# Side-chain changes in a nanobody against a bacterial toxin

The target is a bacterial toxin, and the sequence used may cover only one of its domains.

Target sequence: MKTYSWDTKKNETLKKLRGISFEEIVYYLSAGHLMDVIDNNKYPDQSIFVIEMNKYIYLVPFKETENQITLITIFKSRKATKKYLKSRK

The binder is a nanobody, numbered sequentially along its chain rather than by an antibody scheme.

Starting design: QVQLQESGGGLVQAGGSLRLSCAASRSTLTILGANWYRQPPGMQRELVATISVRGKTDYADSVKGRFTISRDRARNTVYLQMNSLKPEDTGVYYCNAKSFDVLSGSRDRYWGQGTQVTVSS

In silico complex, binder last:
């Protein structure tokens, strides 16, 4: 079983500038809002959580080791919102 | 250990209907996208229907128009609605799903154990 971790300074910056936190991401993962897990083409050792929150898609790049899942950042995506929420069903 | 469980199989007359379900055995395992396969008696396993992680569906020609794959994200379950069943639809039906376990962080593709569908004439 792996633990979730993140850079504390980055998390505070996300809270201040974007009103969102890594703690919220972990909550939404557990609450059934995970839509997909995709590869990160730019960083091959990373993957991306595709998460629905309040009718919008957020992308959360992460790294995985034997013991940890490290959340890197959080960003809203209009393009992914169109792909995942408009094409459902 | 079994990560996915199929249910809803049984004996049905030709022309009848069945709905198969594929569910995760643990609440932490999220089903993202899924396939249904079937194995007719004495034959190899063949793909029947797919639902992608984005919800795009596709079907084998032999079942198109009769079978419908669907996903209920709230129930974390994938279904195969089978209508107008024919004897040649007889076989063991298997769920194969791309899944993610939110506690362990594992991403993998799992198989269920299968559920028997028998269509009598």
């Amino acid at each position: 079983m792996k633990t979730y971790s993140w850079d504390t300074k980055k998390n505070e910056t996300l809270k201040k500038l974007r009103g969102i936190s890594f703690e919220e991401i972990v909550y939404y993962l557990s609450a059934g809002h995970l839509m997909d897990v995709i590869d990160n083409n730019k960083y091959p050792d990373q993957s991306i959580f595709v998460i629905e929150m309040n009718k919008y898609i957020y992308l959360v790049p992460f790294k995985e080791t034997e013991n940890q899942i490290t959340l890197i950042t959080i960003f809203k995506s209009r393009k992914a919102t169109k792909k995942y929420l408009k094409s459902r069903k | 250990q079994v990560q996915l469980q199929e249910s809803g199989g049984g004996l049905v007359q030709a022309g009848g209907s069945l709905r198969l379900s594929c569910a995760a055995s643990r609440s932490t395992l999220t089903i993202l996208g899924a396939n249904w396969y079937r194995q007719p008696p004495g034959m190899q396993r063949e793909l029947v229907a797919t639902i992608s992680v984005r919800g795009k569906t596709d079907y084998a020609d032999s079942v198109k128009g009769r079978f419908t794959i669907s996903r209920d994200r709230a129930r974390n379950t994938v279904y195969l609605q089978m209508n107008s069943l024919k004897p040649e639809d007889t076989g063991v039906y298997y769920c194969n799903a791309k899944s993610f376990d939110v506690l362990s962080g594992s991403r993998d593709r799992y198989w269920g154990q299968g559920t028997q569908v028998t269509v009598s004439s």

The site on the toxin includes strand residues Y4, M35 to D39, S47, F49, F62, E64 and I69. Around them lie helix residues L29, S30, K83 and Y84 and loop residues M1, K2, G32 and L34. All structures and binding effects here come from computation, not measurement.

Each round alters the current lead, initially the starting design, and is compared with it.

## 1. T30→N/R54→M

Binder T30, in CDR1, only grazes toxin L34. R54, in CDR2, rests against toxin K83 and Y84, which puts its positive charge near that of K83.

Predicted affinity is essentially unchanged, so the starting design remains the current lead. N30 brushes toxin L29 and G32, while M54 keeps the contacts with K83 and Y84. Removing the like charge brings no evident gain, although the two changes could offset each other.

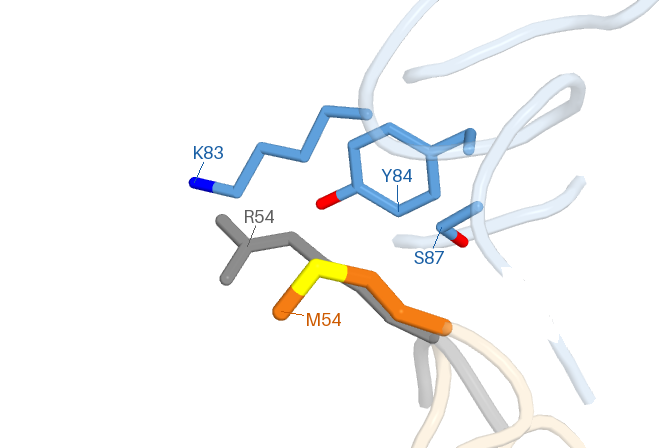
R54→M beside toxin K83, Y84 and S87, with the old side chain gray, the new one orange and target residues blue, as in all the close-ups. These views use one predicted model apiece and draw its polar contacts as dashes; the discussion ignores those that don't recur across predictions.

## 2. R54→Y

This round changes only the arginine that lies against toxin K83 and Y84.

The variant is expected to be a much stronger binder and becomes the current lead. Y54 keeps both contacts and hydrogen-bonds to K83, while binder V53 now reaches Y84. Tyrosine probably suits this spot because it offers a flat packing surface and a polar partner for the lysine without repelling it.

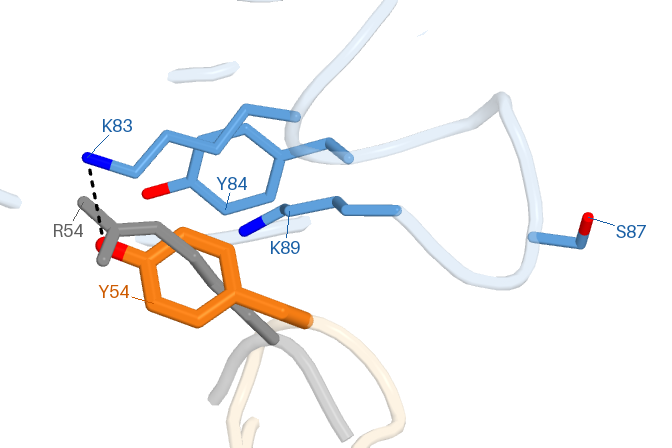
R54→Y with toxin K83, Y84, S87 and K89.

## 3. S104→K/R107→Q

In CDR3, S104 lightly touches toxin K2 and E64. R107 lies against toxin V37, hydrogen-bonds to its backbone and to S47, and forms a salt bridge with D39.

Predicted affinity is lower, and neither change is kept. K104 only grazes K2, and Q107 retains just the packing against V37. Binder V53 also loses Y84, and binder K98 loses its hydrogen bond to the V37 backbone. The cost could come from either change or from these wider shifts.

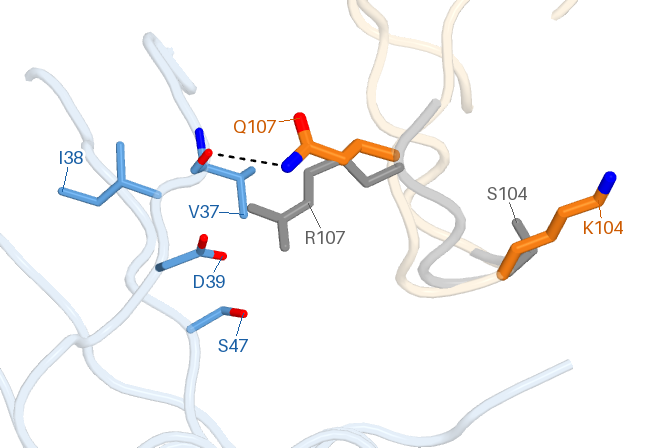
R107→Q, made with S104→K, and toxin V37, I38, D39 and S47.

## 4. R107→Y

The arginine that contacts toxin V37, D39 and S47 is exchanged for an aromatic residue.

This design is predicted to bind much worse and is dropped. No reliable binding pose emerges, so there are no new contacts to read. A broad, rigid ring may not fit where the flexible arginine runs alongside the strand.

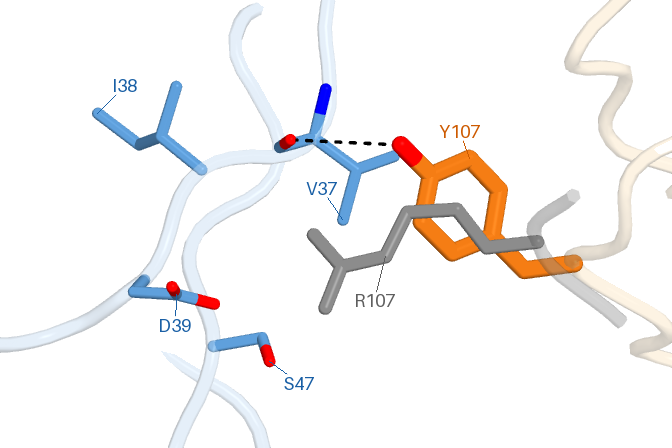
R107→Y near toxin V37, I38, D39 and S47.

## 5. V53→M/Y54→L

These CDR2 neighbours share toxin Y84. V53 also touches D36, while Y54 lies against K83 and hydrogen-bonds to it.

The result is a far poorer predicted binder with no dependable placement on the toxin, and the current lead stays. Leucine cannot make tyrosine's hydrogen bond, and methionine may be too long for valine's space, but their effects cannot be separated.

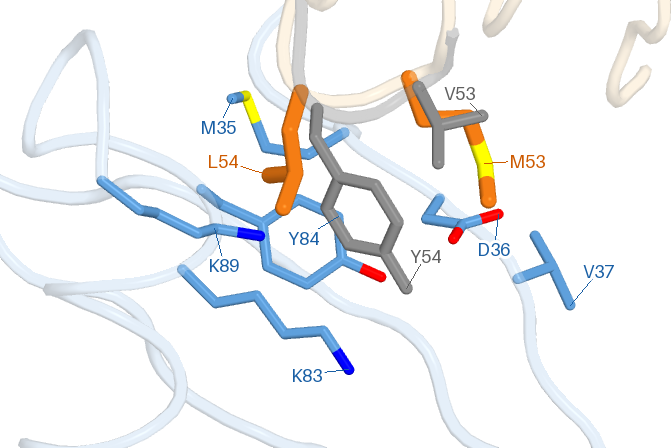
Y54→L and V53→M laid onto the earlier design's pose, with toxin M35, D36, V37, K83, Y84 and K89.

## 6. F100→V

F100, in CDR3, sits on a hydrophobic patch formed by toxin L34, V37 and F49.

Predicted affinity decreases sharply, so phenylalanine stays. The modelled complex has no trustworthy pose. Valine is also hydrophobic, but is probably too short to cover the patch that the ring spans.

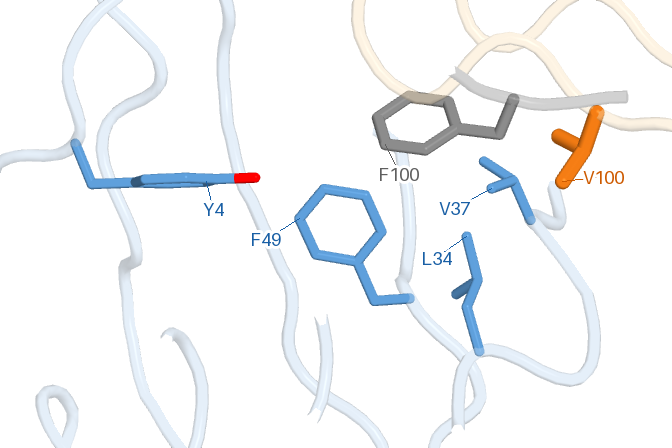
F100→V with toxin Y4, L34, V37 and F49.

## 7. K98→M/F100→W

Binder K98, in CDR3, forms a salt bridge with toxin D36 and a hydrogen bond to the V37 backbone. Nearby, F100 covers toxin L34, V37 and F49.

The pair is expected to give a much weaker binder and is discarded. Its position on the toxin is uncertain. Methionine lacks lysine's charged amino group, and tryptophan may overfill the patch. Either could account for the loss.

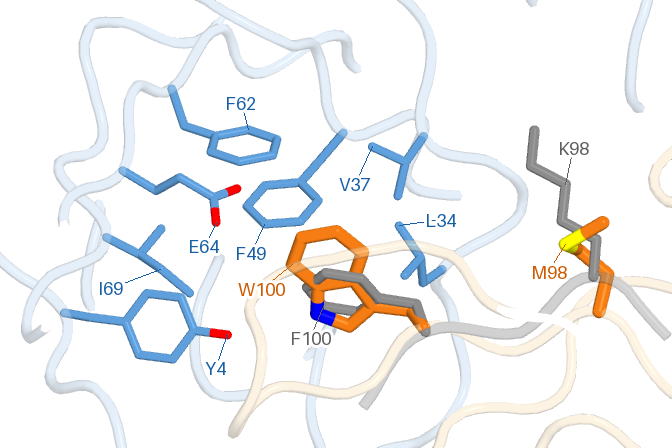
F100→W, made with K98→M, and toxin Y4, L34, V37, F49, F62, E64 and I69.

## 8. L103→Q/G105→Q

In CDR3, L103 rests against toxin M1 and makes a backbone-to-backbone hydrogen bond with K2. G105 just skims toxin E64 and I69.

Predicted affinity is much lower, no credible pose is found, and the current lead holds. Glutamine may be too polar a partner for M1 at position 103, or too bulky at position 105.

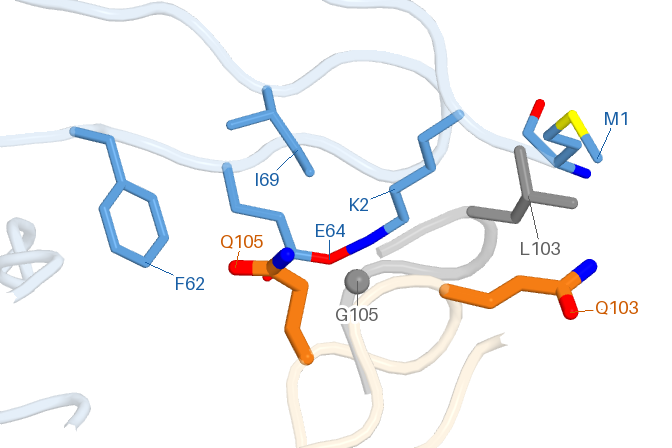
G105→Q and L103→Q with toxin M1, K2, F62, E64 and I69.

## 9. S104→P

The serine being replaced has only faint contact with toxin K2 and E64.

With proline, the nanobody is predicted to bind far worse, so the change is not kept. P104 makes a backbone hydrogen bond to K2, but binder V102 loses toxin L29 and R107 loses its bond to S47. Proline restricts backbone geometry and probably shifts the loop, so even a lightly engaged position can affect its neighbours.

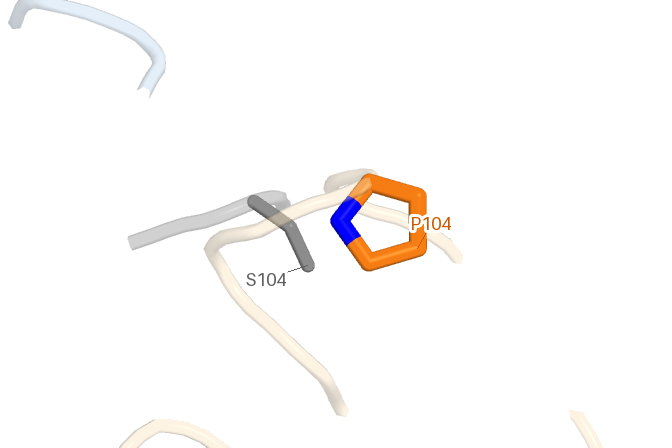
S104→P, with no target residue close enough to be drawn.

## 10. G105→R

Binder G105, which has no side chain, makes glancing contact with toxin E64 and I69.

This variant is a much poorer predicted binder and is set aside. Although E64 might seem a natural partner for arginine, no convincing complex emerges. The position may lack room for a side chain, or the loop may need a backbone shape that glycine adopts most easily.

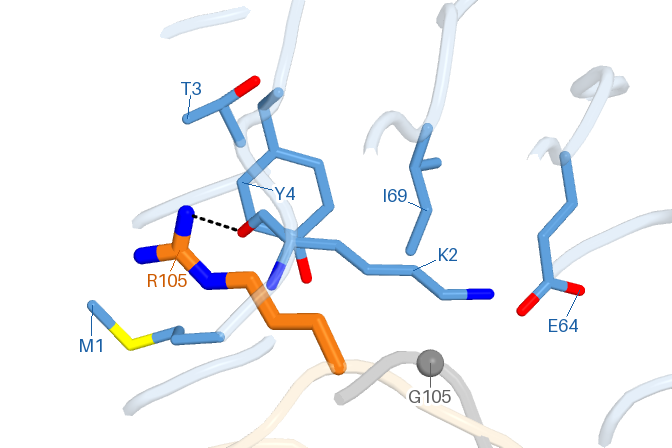
G105→R with toxin M1, K2, T3, Y4, E64 and I69.

## 11. T30→I

In the current lead, T30 of CDR1 only brushes toxin L29 and L34.

Predicted affinity increases greatly, making this the current lead. I30 settles against L34, though binder L32 gives up a contact with toxin M35. Isoleucine keeps threonine's branched shape but replaces its hydroxyl with hydrocarbon, which likely matches the leucine surface better. The polar asparagine in round 1 made only marginal contact here.

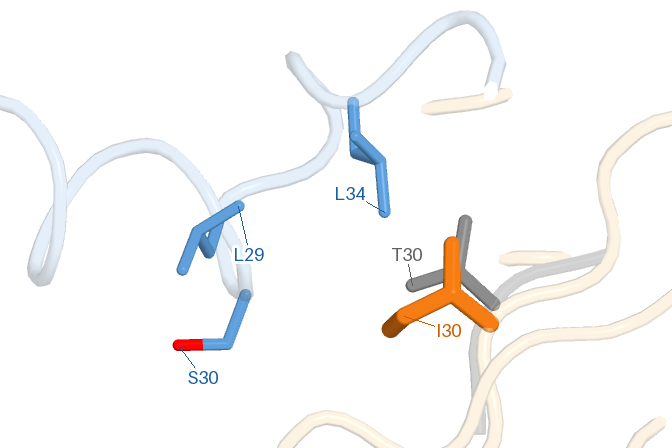
T30→I with toxin L29, S30 and L34.

## 12. Y54→R/G105→P

Binder Y54 hydrogen-bonds to toxin K83 and lies against K83 and Y84. G105 is in slight contact with toxin E64 and I69.

The combination is expected to be a far weaker binder and is not carried forward. R54 keeps the packing but trades the hydrogen bond for a like charge near K83, and V53 loses Y84. P105 makes fuller contact with E64 and I69. Undoing round 2 could explain the decline, so proline's own effect is unknown.

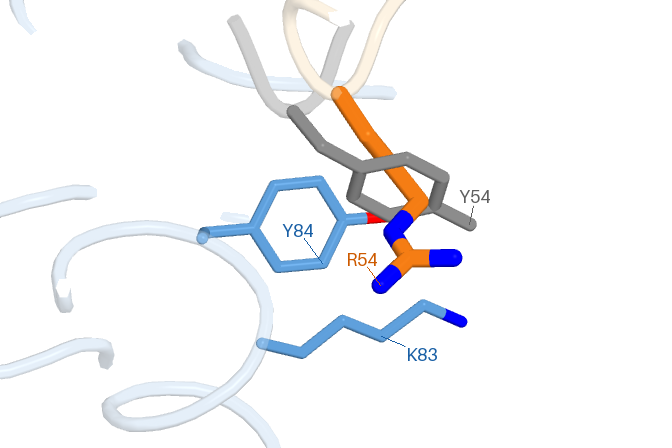
Y54→R beside toxin K83 and Y84.

## 13. T28→S/V102→I

T28, in CDR1, has no lasting contact with the toxin. V102, in CDR3, touches toxin L29 and hydrogen-bonds through its backbone to Y4.

Predicted affinity is higher, and the variant becomes the current lead with both changes. S28 likewise makes no consistent contact. I102 keeps valine's interactions and extends to toxin S30, while binder framework residue R73 gains contact with G32. Isoleucine's extra carbon plausibly improves the fit, but an indirect contribution from S28 cannot be excluded.

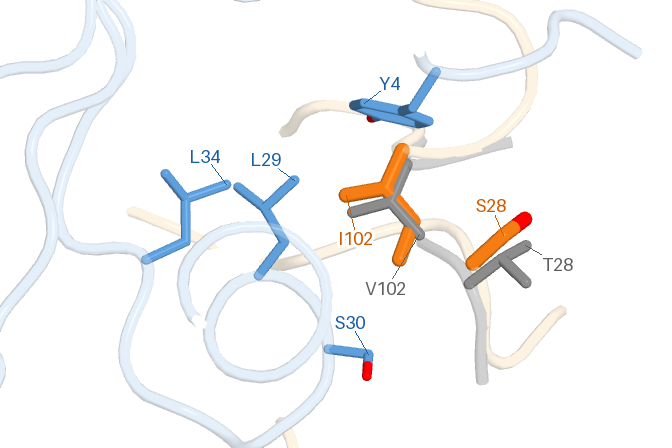
V102→I, made with T28→S, and toxin Y4, L29, S30 and L34.

## 14. R107→M

In the current lead, binder R107 lies against toxin V37, hydrogen-bonds to its backbone and forms a salt bridge with D39.

The variant is predicted to bind about equally well, and arginine is retained. M107 keeps only the packing against V37. The polar interactions apparently add little net benefit, perhaps because they compete with water.

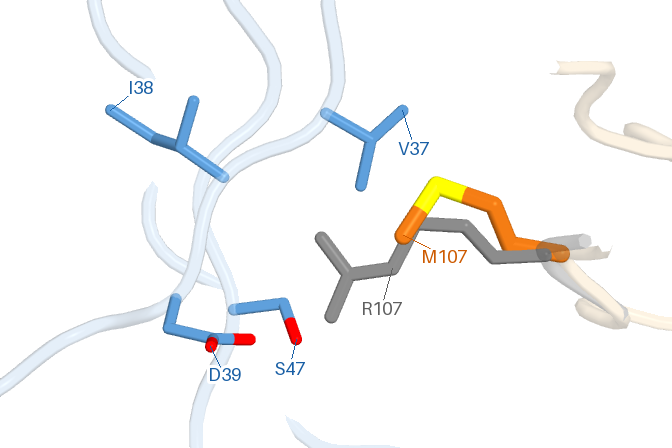
R107→M with toxin V37, I38, D39 and S47.

## 15. R107→G

This change removes the whole side chain that reaches toxin V37 and D39.

Predicted affinity stays about level, as in the previous round, and the current lead stands. G107 has no persistent toxin contact. Binder Y54 gains a backbone hydrogen bond to toxin S87, while R73 loses one to the L34 backbone. Arginine thus looks dispensable in this lead, suggesting that tyrosine's penalty in round 4, on an earlier lead, came from its shape more than from the lost salt bridge.

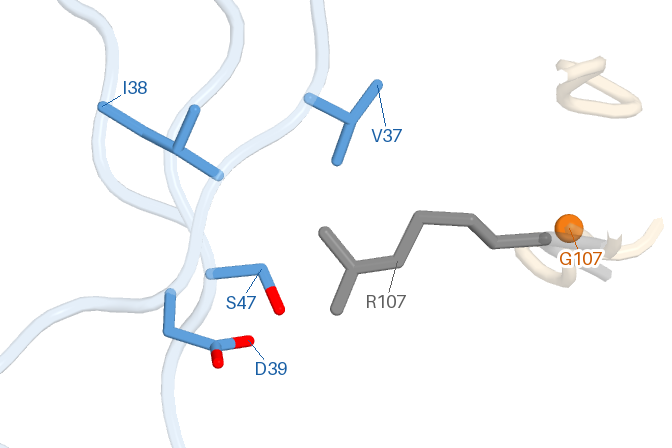
R107→G with toxin V37, I38, D39 and S47.

## 16. I30→F

Binder I30 sits against toxin L34, and the change puts an aromatic ring in its place.

Predicted affinity decreases steeply, so isoleucine stays. F30 still contacts L34, and binder G105 gains a backbone hydrogen bond to E64. However, V53 loses toxin Y84, R73 loses G32, and I102 loses its backbone bond to Y4. Losses this widespread suggest that the larger ring pushes the nanobody out of position.

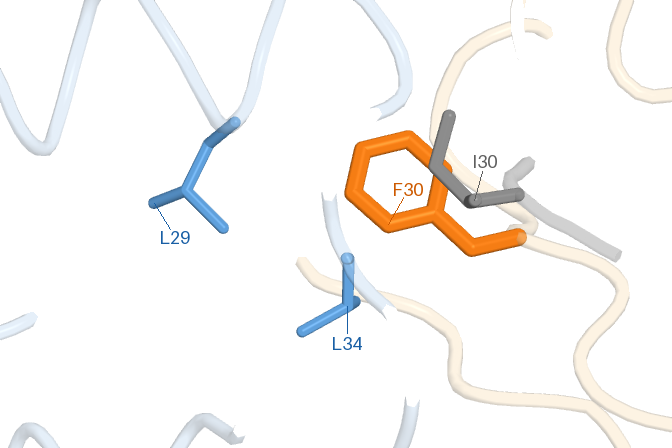
I30→F with toxin L29 and L34.

## 17. Y54→W/S104→G

Binder Y54 rests on toxin K83 and Y84 and hydrogen-bonds to K83. S104 only skims toxin K2 and E64.

The design is a poorer predicted binder, and the current lead is kept. W54 preserves the packing and gains a backbone hydrogen bond to S87, but lacks the bond to K83. G104 touches the toxin as lightly as serine did. The missing tyrosine hydroxyl is a plausible cause, though glycine may also loosen CDR3.

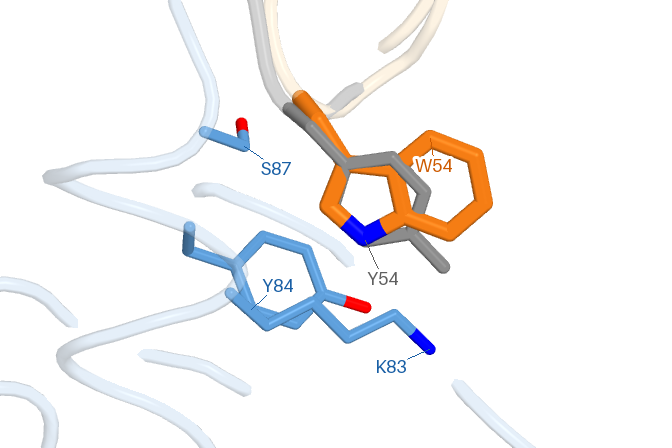
Y54→W with toxin K83, Y84 and S87.

## The resulting design

The best design overall comes from round 13 and carries T28→S/T30→I/R54→Y/V102→I. It is expected to be a much stronger binder than the start, and its interface is modelled with confidence.

Final sequence: QVQLQESGGGLVQAGGSLRLSCAASRSSLIILGANWYRQPPGMQRELVATISVYGKTDYADSVKGRFTISRDRARNTVYLQMNSLKPEDTGVYYCNAKSFDILSGSRDRYWGQGTQVTVSS

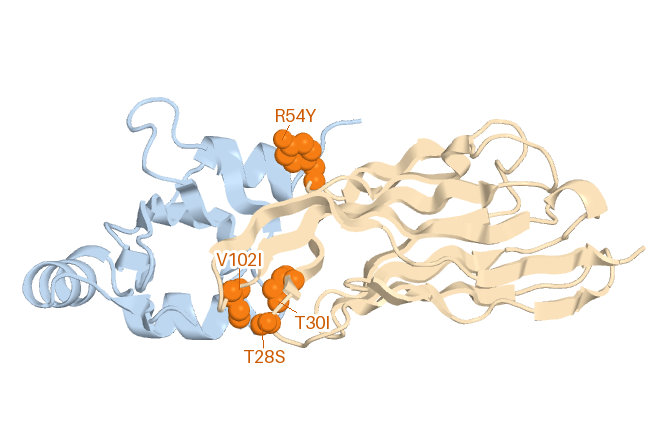
The whole final complex, with the target pale blue, the binder pale orange and side chains that differ from the start as orange spheres.

## What this target wants from a binder

The predictions favor well-fitted hydrophobic side chains around toxin L29, L34, V37 and F49. Binder position 100 does best with phenylalanine, and valine appears too small. Position 30 suits isoleucine over polar threonine or bulky phenylalanine. Isoleucine also fits at 102, though it was tested only alongside T28→S.

Against toxin K83 and Y84, the predictions favor tyrosine at binder position 54, which both packs and hydrogen-bonds. A positive charge there is best avoided.

Binder K98 pairs with toxin D36, V53 touches D36 and Y84, and L103 covers M1. These are sensible to keep, although each was changed only in combination. L32 and R73 also contact the toxin but were never varied.

Position 107 tolerates methionine or glycine despite arginine's salt bridge, so a visible contact need not add predicted affinity. The predictions disfavor tyrosine there, proline at 104 and arginine at 105, and support leaving S104 and G105 as they are.